An isoleucine in a surface loop of uridine phosphorylase stands out at this binding site, because both CDR1 and CDR3 of the starting nanobody rest against it. Beside it lie helices that mix hydrophobic and charged side chains. Every structure and every change in binding described here comes from computation, not experiment.

Target sequence: MILTAFDSEKRAIINPEDLVDKIEGFPKVVVSCFARETFGRMVADFKGREITRTSIANQEIPIYVAELAGQKIGLFNSVVGAPACVAILEDLVAMGMETLVLFGTCGVLDDDIKETSIIVPTMAIRDEGTSFHYAPVSDEILLNQGTQEHLLAFLEKNQISYATGKVWTTDGIYRETVGKLNRCKELGAICVDMEASAVAAWADFREVSVCHFFYAADHLSEEDWDPRTLSNTADLDEKDKVAAFAMALAVTFAQRG

Starting nanobody: QVQLVETGGGLVQAGGSLRLSCVASGGTFNFIMAGWFRQAPGKERDFVAGILGVVDKAYYQDSVKGRFTISRDNAKNTVYLQMNSLKPEDTAVYYCKALMNDLGEKAELVLVWGRGTLVTVSS

Predicted complex (target, then binder):
């Protein structure tokens, strides 16, 4: 199959550095999330200033700089879905990004995980196509190589509760069938997302430092759903606390020790 | 359930000092990041001072640097702002905001604003 015929050649016909200029003084540490409203609030709260932008066919992606504790931290809103997410990350590296702190929600598969828990992924099941362009064929890929110890130390030092485990990364949001969900749970998956395995493969290929984590926003069990929107909407700032956490974590990466 | 309450505001002459306190109630907390913000009448809420507890580092808006000192006492669930050499332009409602880890049964992150305390600096 062509998809599993990995080519380790680093240079393609079109490369990010051919289309995107390096930017002097670009923030080396960048925080990104997928949720548009959370991202907008994060930029406002940390007084981010737009310094440039990049684009994907149907939208422009502004890139901001904020200062926190004397450190410059870049900010941008990631696009949902592995191909688009990784394509934008290639542009960020060409501009000058060295370390990415990436966060988003995931669908929880393990009933023991609390709704607001931090989830530190260890591995991802590669149920998407993008990662196969960046890493040799395998069913699973390790996450956060080079950053996992830092993330865990940060959580432990601050006594923050977290779960660790395998994530199921899929590009088929409407094809999460009961049968497929059960197979992924048997393989040890505790949550599901749409980008993690592709980001990990890309990070390995480009030798980029990525710290990727999740927060639990929902459960994929009907018995756990409460349709009362008033109680759910009363917690409108739940994602903002995770954004502030990500910014604090990013400062620890930006400091020269 | 979790609340931040500011105290220590009031009227002071230019050149004077005040110490603001921000007390977290409703649990046992570890401060990850905390800050003081201020809002003068008709203006947006502006950052004043912050403390990033994870690296034990304080940081300040340029206009207050050297005059204000932020600190924390986790044992008392409290963040402080020591304000020295006060100027009339420091007149504002001062708010605290904190990202905290609630060390209770759920062990969850909380992000909370205080209700504010008025500081008036007379010339």

Residues are numbered sequentially along each chain, without an antibody numbering scheme. All substitutions are in the nanobody. Each mutant is built from and compared with the best design so far, initially the starting nanobody.

## Mutant 1: L109D

L109D, in CDR3, is predicted to bind far worse. The leucine sits against the target's I160, K241 and F245, and its backbone hydrogen-bonds to K241. The mutant has no reliable modelled pose. Despite the nearby lysine, burying aspartate among hydrophobic groups probably costs more than any charge attraction returns.

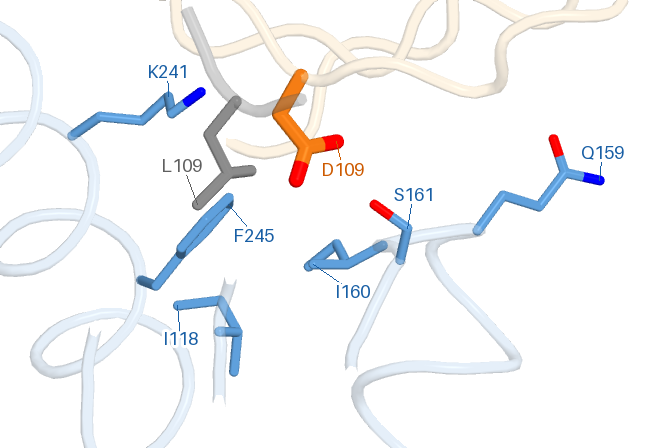
L109D near the target's I160, K241 and F245, with the old side chain gray, the new one orange and target residues blue. These views use one predicted model apiece and draw its polar contacts as dashes; only those that persist from model to model count as bonds in the text.

## Mutant 2: V55H+K97H

With V55H+K97H, computed binding goes down sharply. V55 in CDR2 touches the target's Q255, and K97 in CDR3 forms a salt bridge with the target's D45. Histidine is shorter than lysine and mostly uncharged, so it would struggle to keep that bridge. The mutant cannot be placed with confidence, however, and either substitution could be responsible.

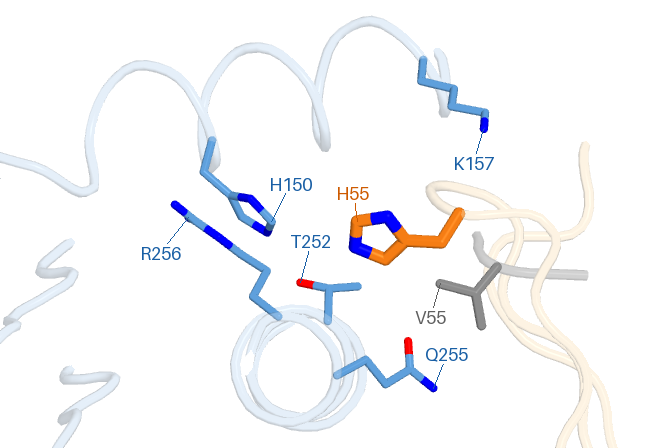
V55H with the target's K157, T252 and Q255.

## Mutant 3: L52D+V54T

The CDR2 pair L52D+V54T is predicted to impair binding severely. L52 lies on the target's A69, A248 and V251, while V54 meets F154 and makes a backbone hydrogen bond to K157. No dependable pose emerges. Both substitutions bring polar groups to hydrophobic contacts, a plausible cause, though their effects cannot be separated.

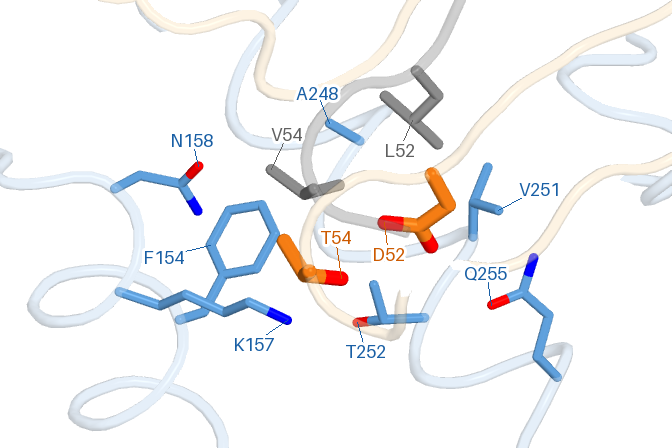
L52D+V54T beside the target's F154, K157, A248 and V251.

## Mutant 4: M33I

M33I makes the modelled interaction much weaker. From CDR1, the methionine reaches the target's F46, L68 and A244, and without it the binding mode becomes uncertain. Isoleucine is also hydrophobic, but it is shorter and branches next to the backbone, so it may be unable to follow the same path.

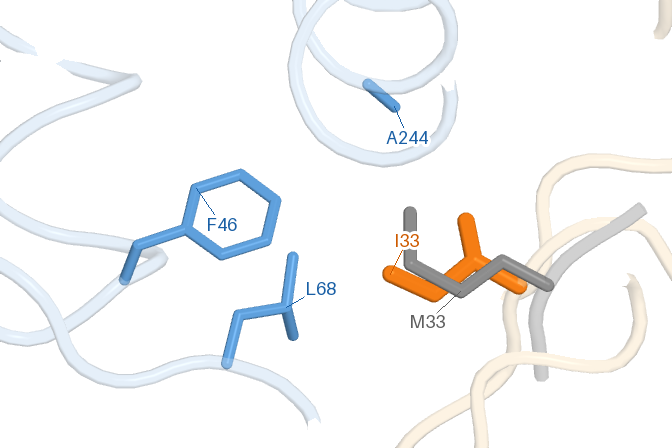
M33I among the target's F46, L68 and A244.

## Mutant 5: I32Y

I32Y scores far below the starting design. The original CDR1 side chain leans on the target's I160, whereas the mutant yields no trustworthy pose. A rigid tyrosine ring may simply be too large for the space beside this loop.

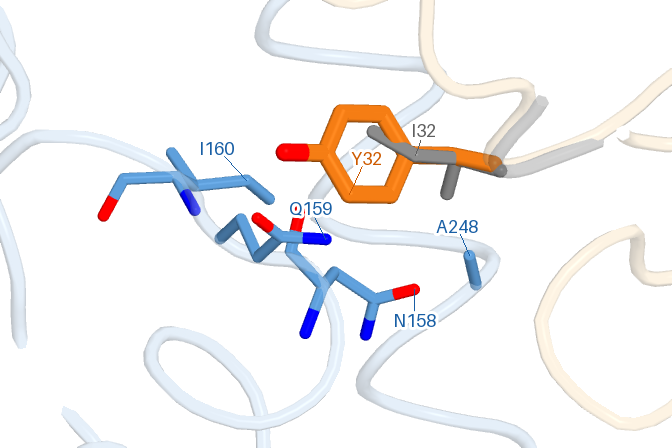
I32Y laid onto the earlier design's pose, near the target's N158, Q159 and I160.

## Mutant 6: K106W+E108H

K106W+E108H, both in CDR3, leaves computed binding about the same. K106 hydrogen-bonds through its backbone to the target's K114, while tryptophan only grazes K114, E115, T116 and S161. Residue 108 brushes the target's T116 as either glutamate or histidine. These side chains seem peripheral, and the starting design remains the best so far.

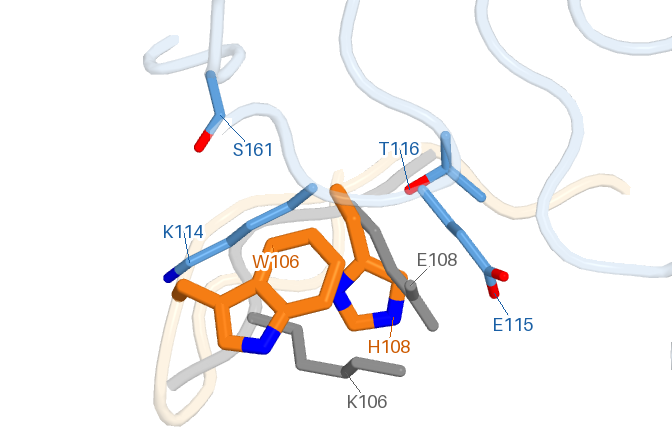
K106W+E108H near the target's K114, E115, T116 and S161, with the old binder laid onto the new pose.

## Mutant 7: A107G

A107G is predicted to bind better. The CDR3 alanine hardly reaches the target's S161, but glycine forms a backbone-to-backbone hydrogen bond with it, and the backbone of the nanobody's K106 now bonds to S161 too. Glycine allows conformations that other residues disfavor, which probably lets the loops draw together. This mutant becomes the best design so far.

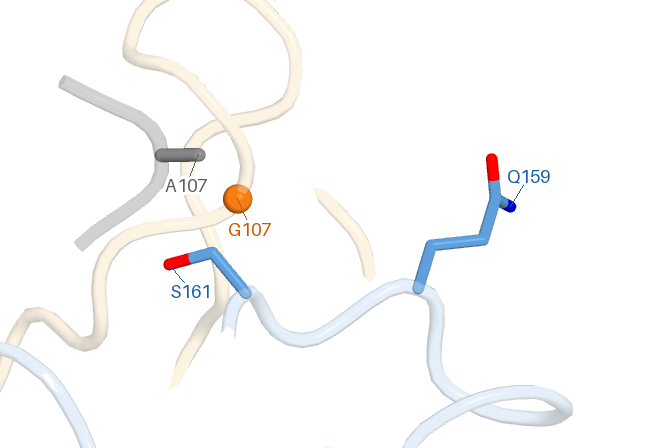
A107G next to the target's Q159 and S161.

## Mutant 8: K106G

Adding K106G makes no real difference to predicted binding. The backbone hydrogen bond from position 106 to the target's S161 fades to a faint contact, and the nanobody's N101 no longer packs against the target's I160. These losses appear to cost little, again suggesting that the lysine is dispensable. The substitution is not kept at this step.

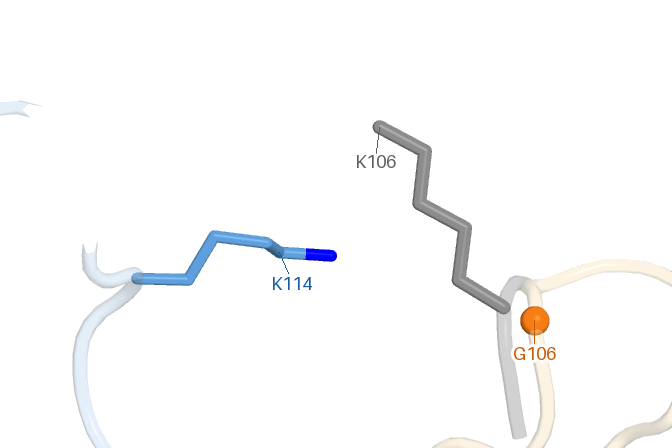
K106G with the target's K114.

## Mutant 9: V55Q

V55Q scores level with the best design so far. Valine rests on the target's Q255, whereas glutamine only skims it and K157. Elsewhere, the nanobody's I32 gains contact with the target's N158, but its M33, V54 and L109 lose contact with A248, F154 and I118, respectively. The contacts do not explain why the outcome holds steady. Valine stays.

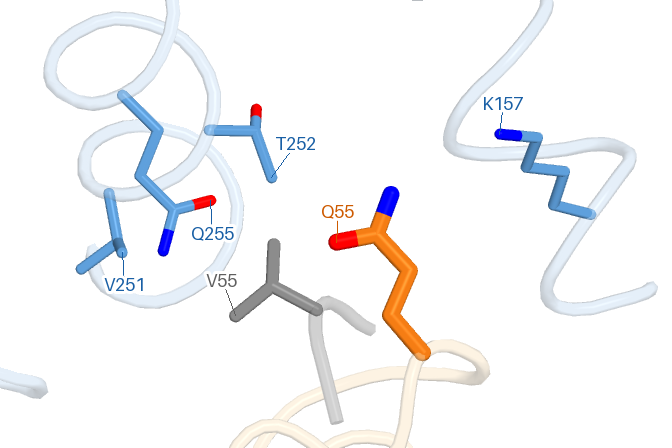
V55Q near the target's K157, V251, T252 and Q255.

## Mutant 10: L52I

Computed binding goes down with L52I. Leucine covers the target's A69, A248 and V251, but isoleucine touches L68 instead. The two side chains are isomers, so shape is the likely cause: moving the branch toward the backbone seems to pull the residue off the helix carrying A248 and V251.

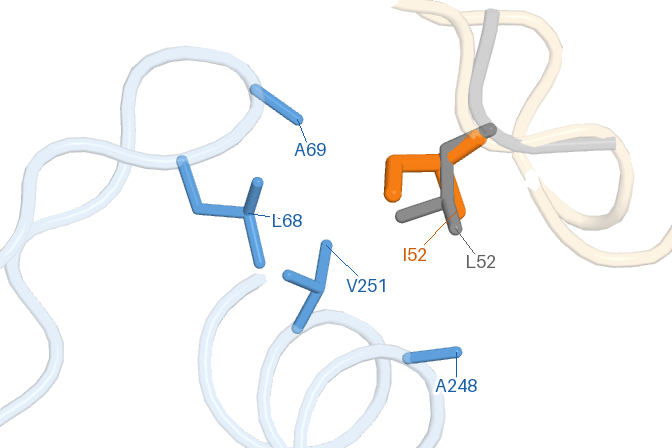
L52I with the target's L68, A69, A248 and V251.

## Mutant 11: L52R+L109F

L52R+L109F is predicted to bind much worse. L52 occupies the target's A69, A248 and V251 patch, and L109 now nestles among I118, I160, K241 and F245. The mutant's position on the target is unresolved. Arginine brings charge to a nonpolar surface and phenylalanine may crowd its pocket, but neither is tested alone.

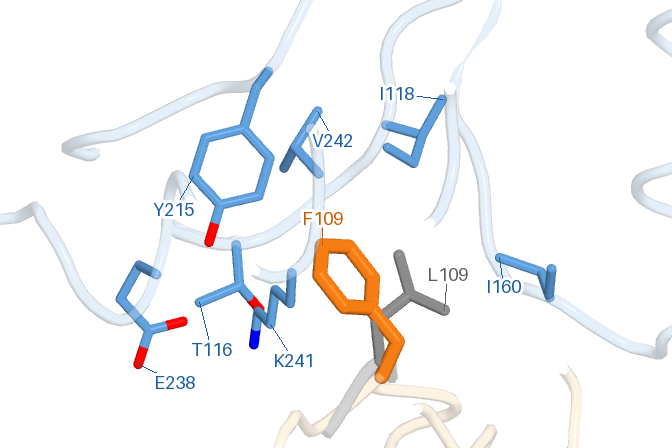
L109F laid onto the earlier design's pose, among the target's I118, I160, Y215 and K241.

## Mutant 12: L109S

The modelled interaction gets far weaker with L109S, and no convincing pose remains. Serine is too small and polar to replace leucine against the target's I118, I160, K241 and F245. Since it is uncharged, the earlier aspartate result probably reflects lost hydrophobic packing and not just added charge.

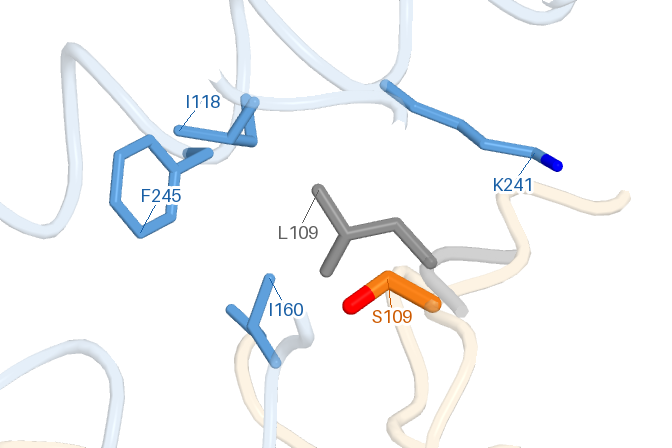
L109S facing the target's I118, I160, K241 and F245.

## Mutant 13: V55I+K106G

V55I+K106G is predicted to improve binding. Isoleucine keeps valine's contact with the target's Q255, while G106 gives up its backbone hydrogen bond to S161. The nanobody's G107 gains a backbone bond to S161, its K57 bonds to the backbone of A69, and its M33 meets A244.

K106G alone was neutral on this same background, which points to the slightly larger isoleucine, either by itself or in concert with the glycine. Both substitutions are carried forward in the new best design so far.

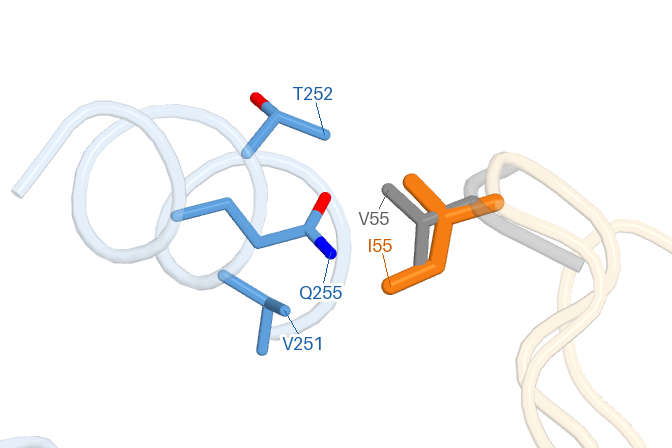
V55I beside the target's V251, T252 and Q255.

## Mutant 14: L52T

L52T sends computed binding steeply down. The leucine's contacts with the target's A69, A248 and V251 give way to an uncertain pose. Threonine branches early like isoleucine and is also smaller and more polar, which may explain its heavier penalty.

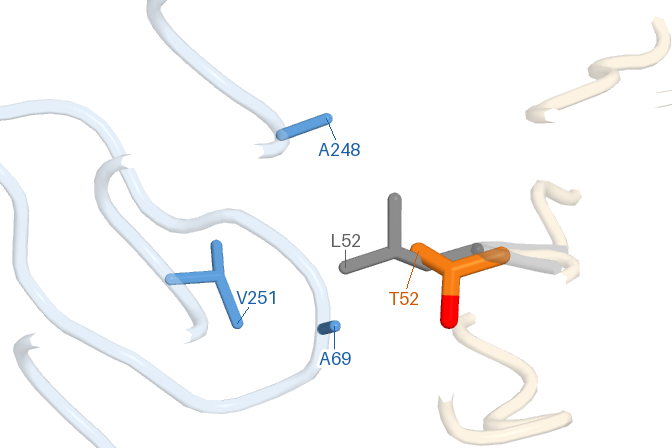
L52T laid onto the earlier design's pose, with the target's A69, A248 and V251.

## Mutant 15: M33R

M33R scores well below the best design so far, by a large margin. Methionine lies against the target's F46, L68 and A244, and the arginine mutant has no credible placement. Arginine is long and flexible, but its charged tip probably suits this nonpolar patch poorly. Together with M33I, this suggests that both shape and hydrophobicity matter here.

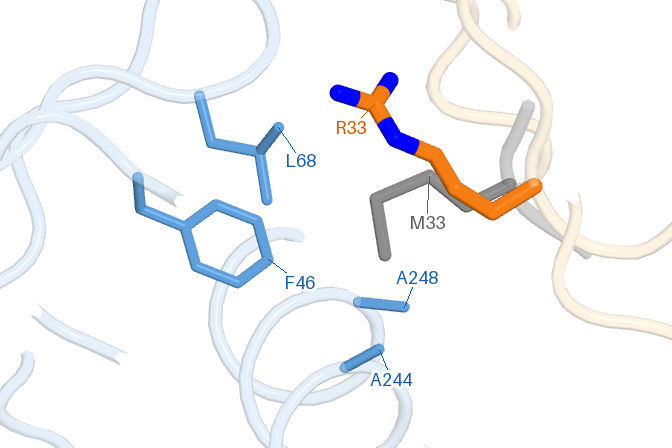
M33R laid onto the earlier design's pose, near the target's F46, L68, A244 and A248.

## Mutant 16: I32L

With I32L, the modelled interaction gets stronger. Isoleucine contacts the target's I160, and leucine reaches N158 as well. The nanobody's N30 regains a hydrogen bond to the N158 backbone, although its M33 loses contact with L68 and A244. Leucine's more distant branch appears to fit the target loop without tyrosine's bulk. This mutant is now the best design so far.

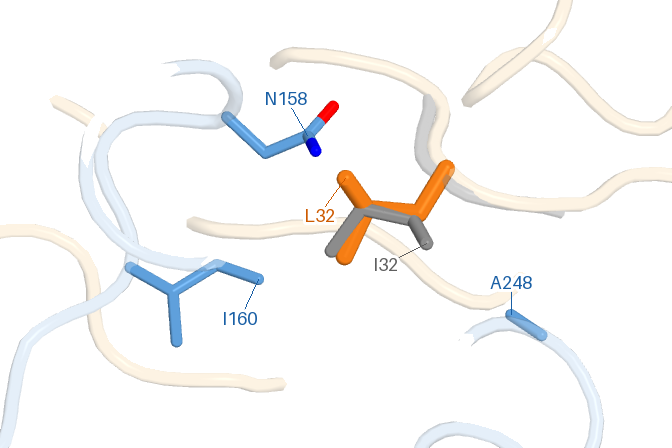
I32L with the target's N158, I160 and A248.

## Mutant 17: Y59L

Y59L, in CDR2, is predicted to impair binding greatly. Tyrosine spans the target's L68 and A69, while leucine retains only A69, and the nanobody's L52 loses its own contact with A69. The broad ring probably both covers this surface and supports its neighbor's packing. Tyrosine is retained.

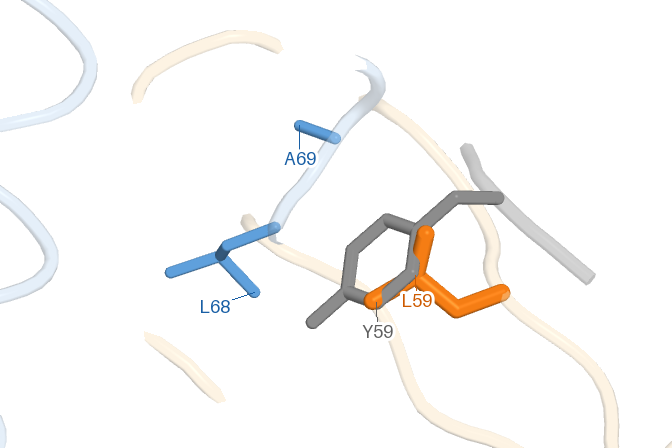
Y59L against the target's L68 and A69.

## What this target wants

The best design overall is I32L+V55I+K106G+A107G. It is predicted to bind far better than the starting nanobody, with a confidently modelled interface.

Final nanobody: QVQLVETGGGLVQAGGSLRLSCVASGGTFNFLMAGWFRQAPGKERDFVAGILGVIDKAYYQDSVKGRFTISRDNAKNTVYLQMNSLKPEDTAVYYCKALMNDLGEGGELVLVWGRGTLVTVSS

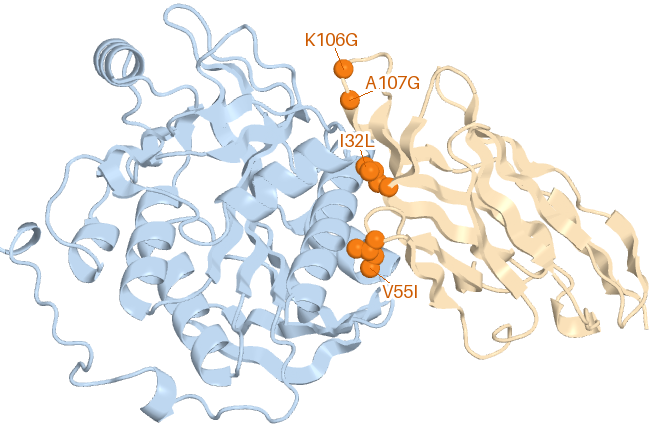
The final complex, with the target pale blue, the nanobody pale orange and side chains that differ from the start as orange spheres.

The predictions favor a closely fitted hydrophobic core. The nanobody keeps leucine at 109 for the target's I118, I160, K241 and F245, and leucine at 52 for A69, A248 and V251. Flexible methionine at 33 suits F46 and A248, and tyrosine at 59 covers L68 and A69. Leucine is preferred at 32, against N158 and I160.

Around this core, the models favor glycine at 107 for backbone pairing with the target's S161, and isoleucine at 55 when accompanied by glycine at 106. The nanobody's K97 and E108 form salt bridges with the target's D45 and K114, though neither is tested alone. Positions 55, 106 and 108 appear the most tolerant.

The predictions argue against polar or charged side chains at 33, 52 and 109, early branching at 33 and 52, a bulky ring at 32, and exchanging the ring at 59 for leucine.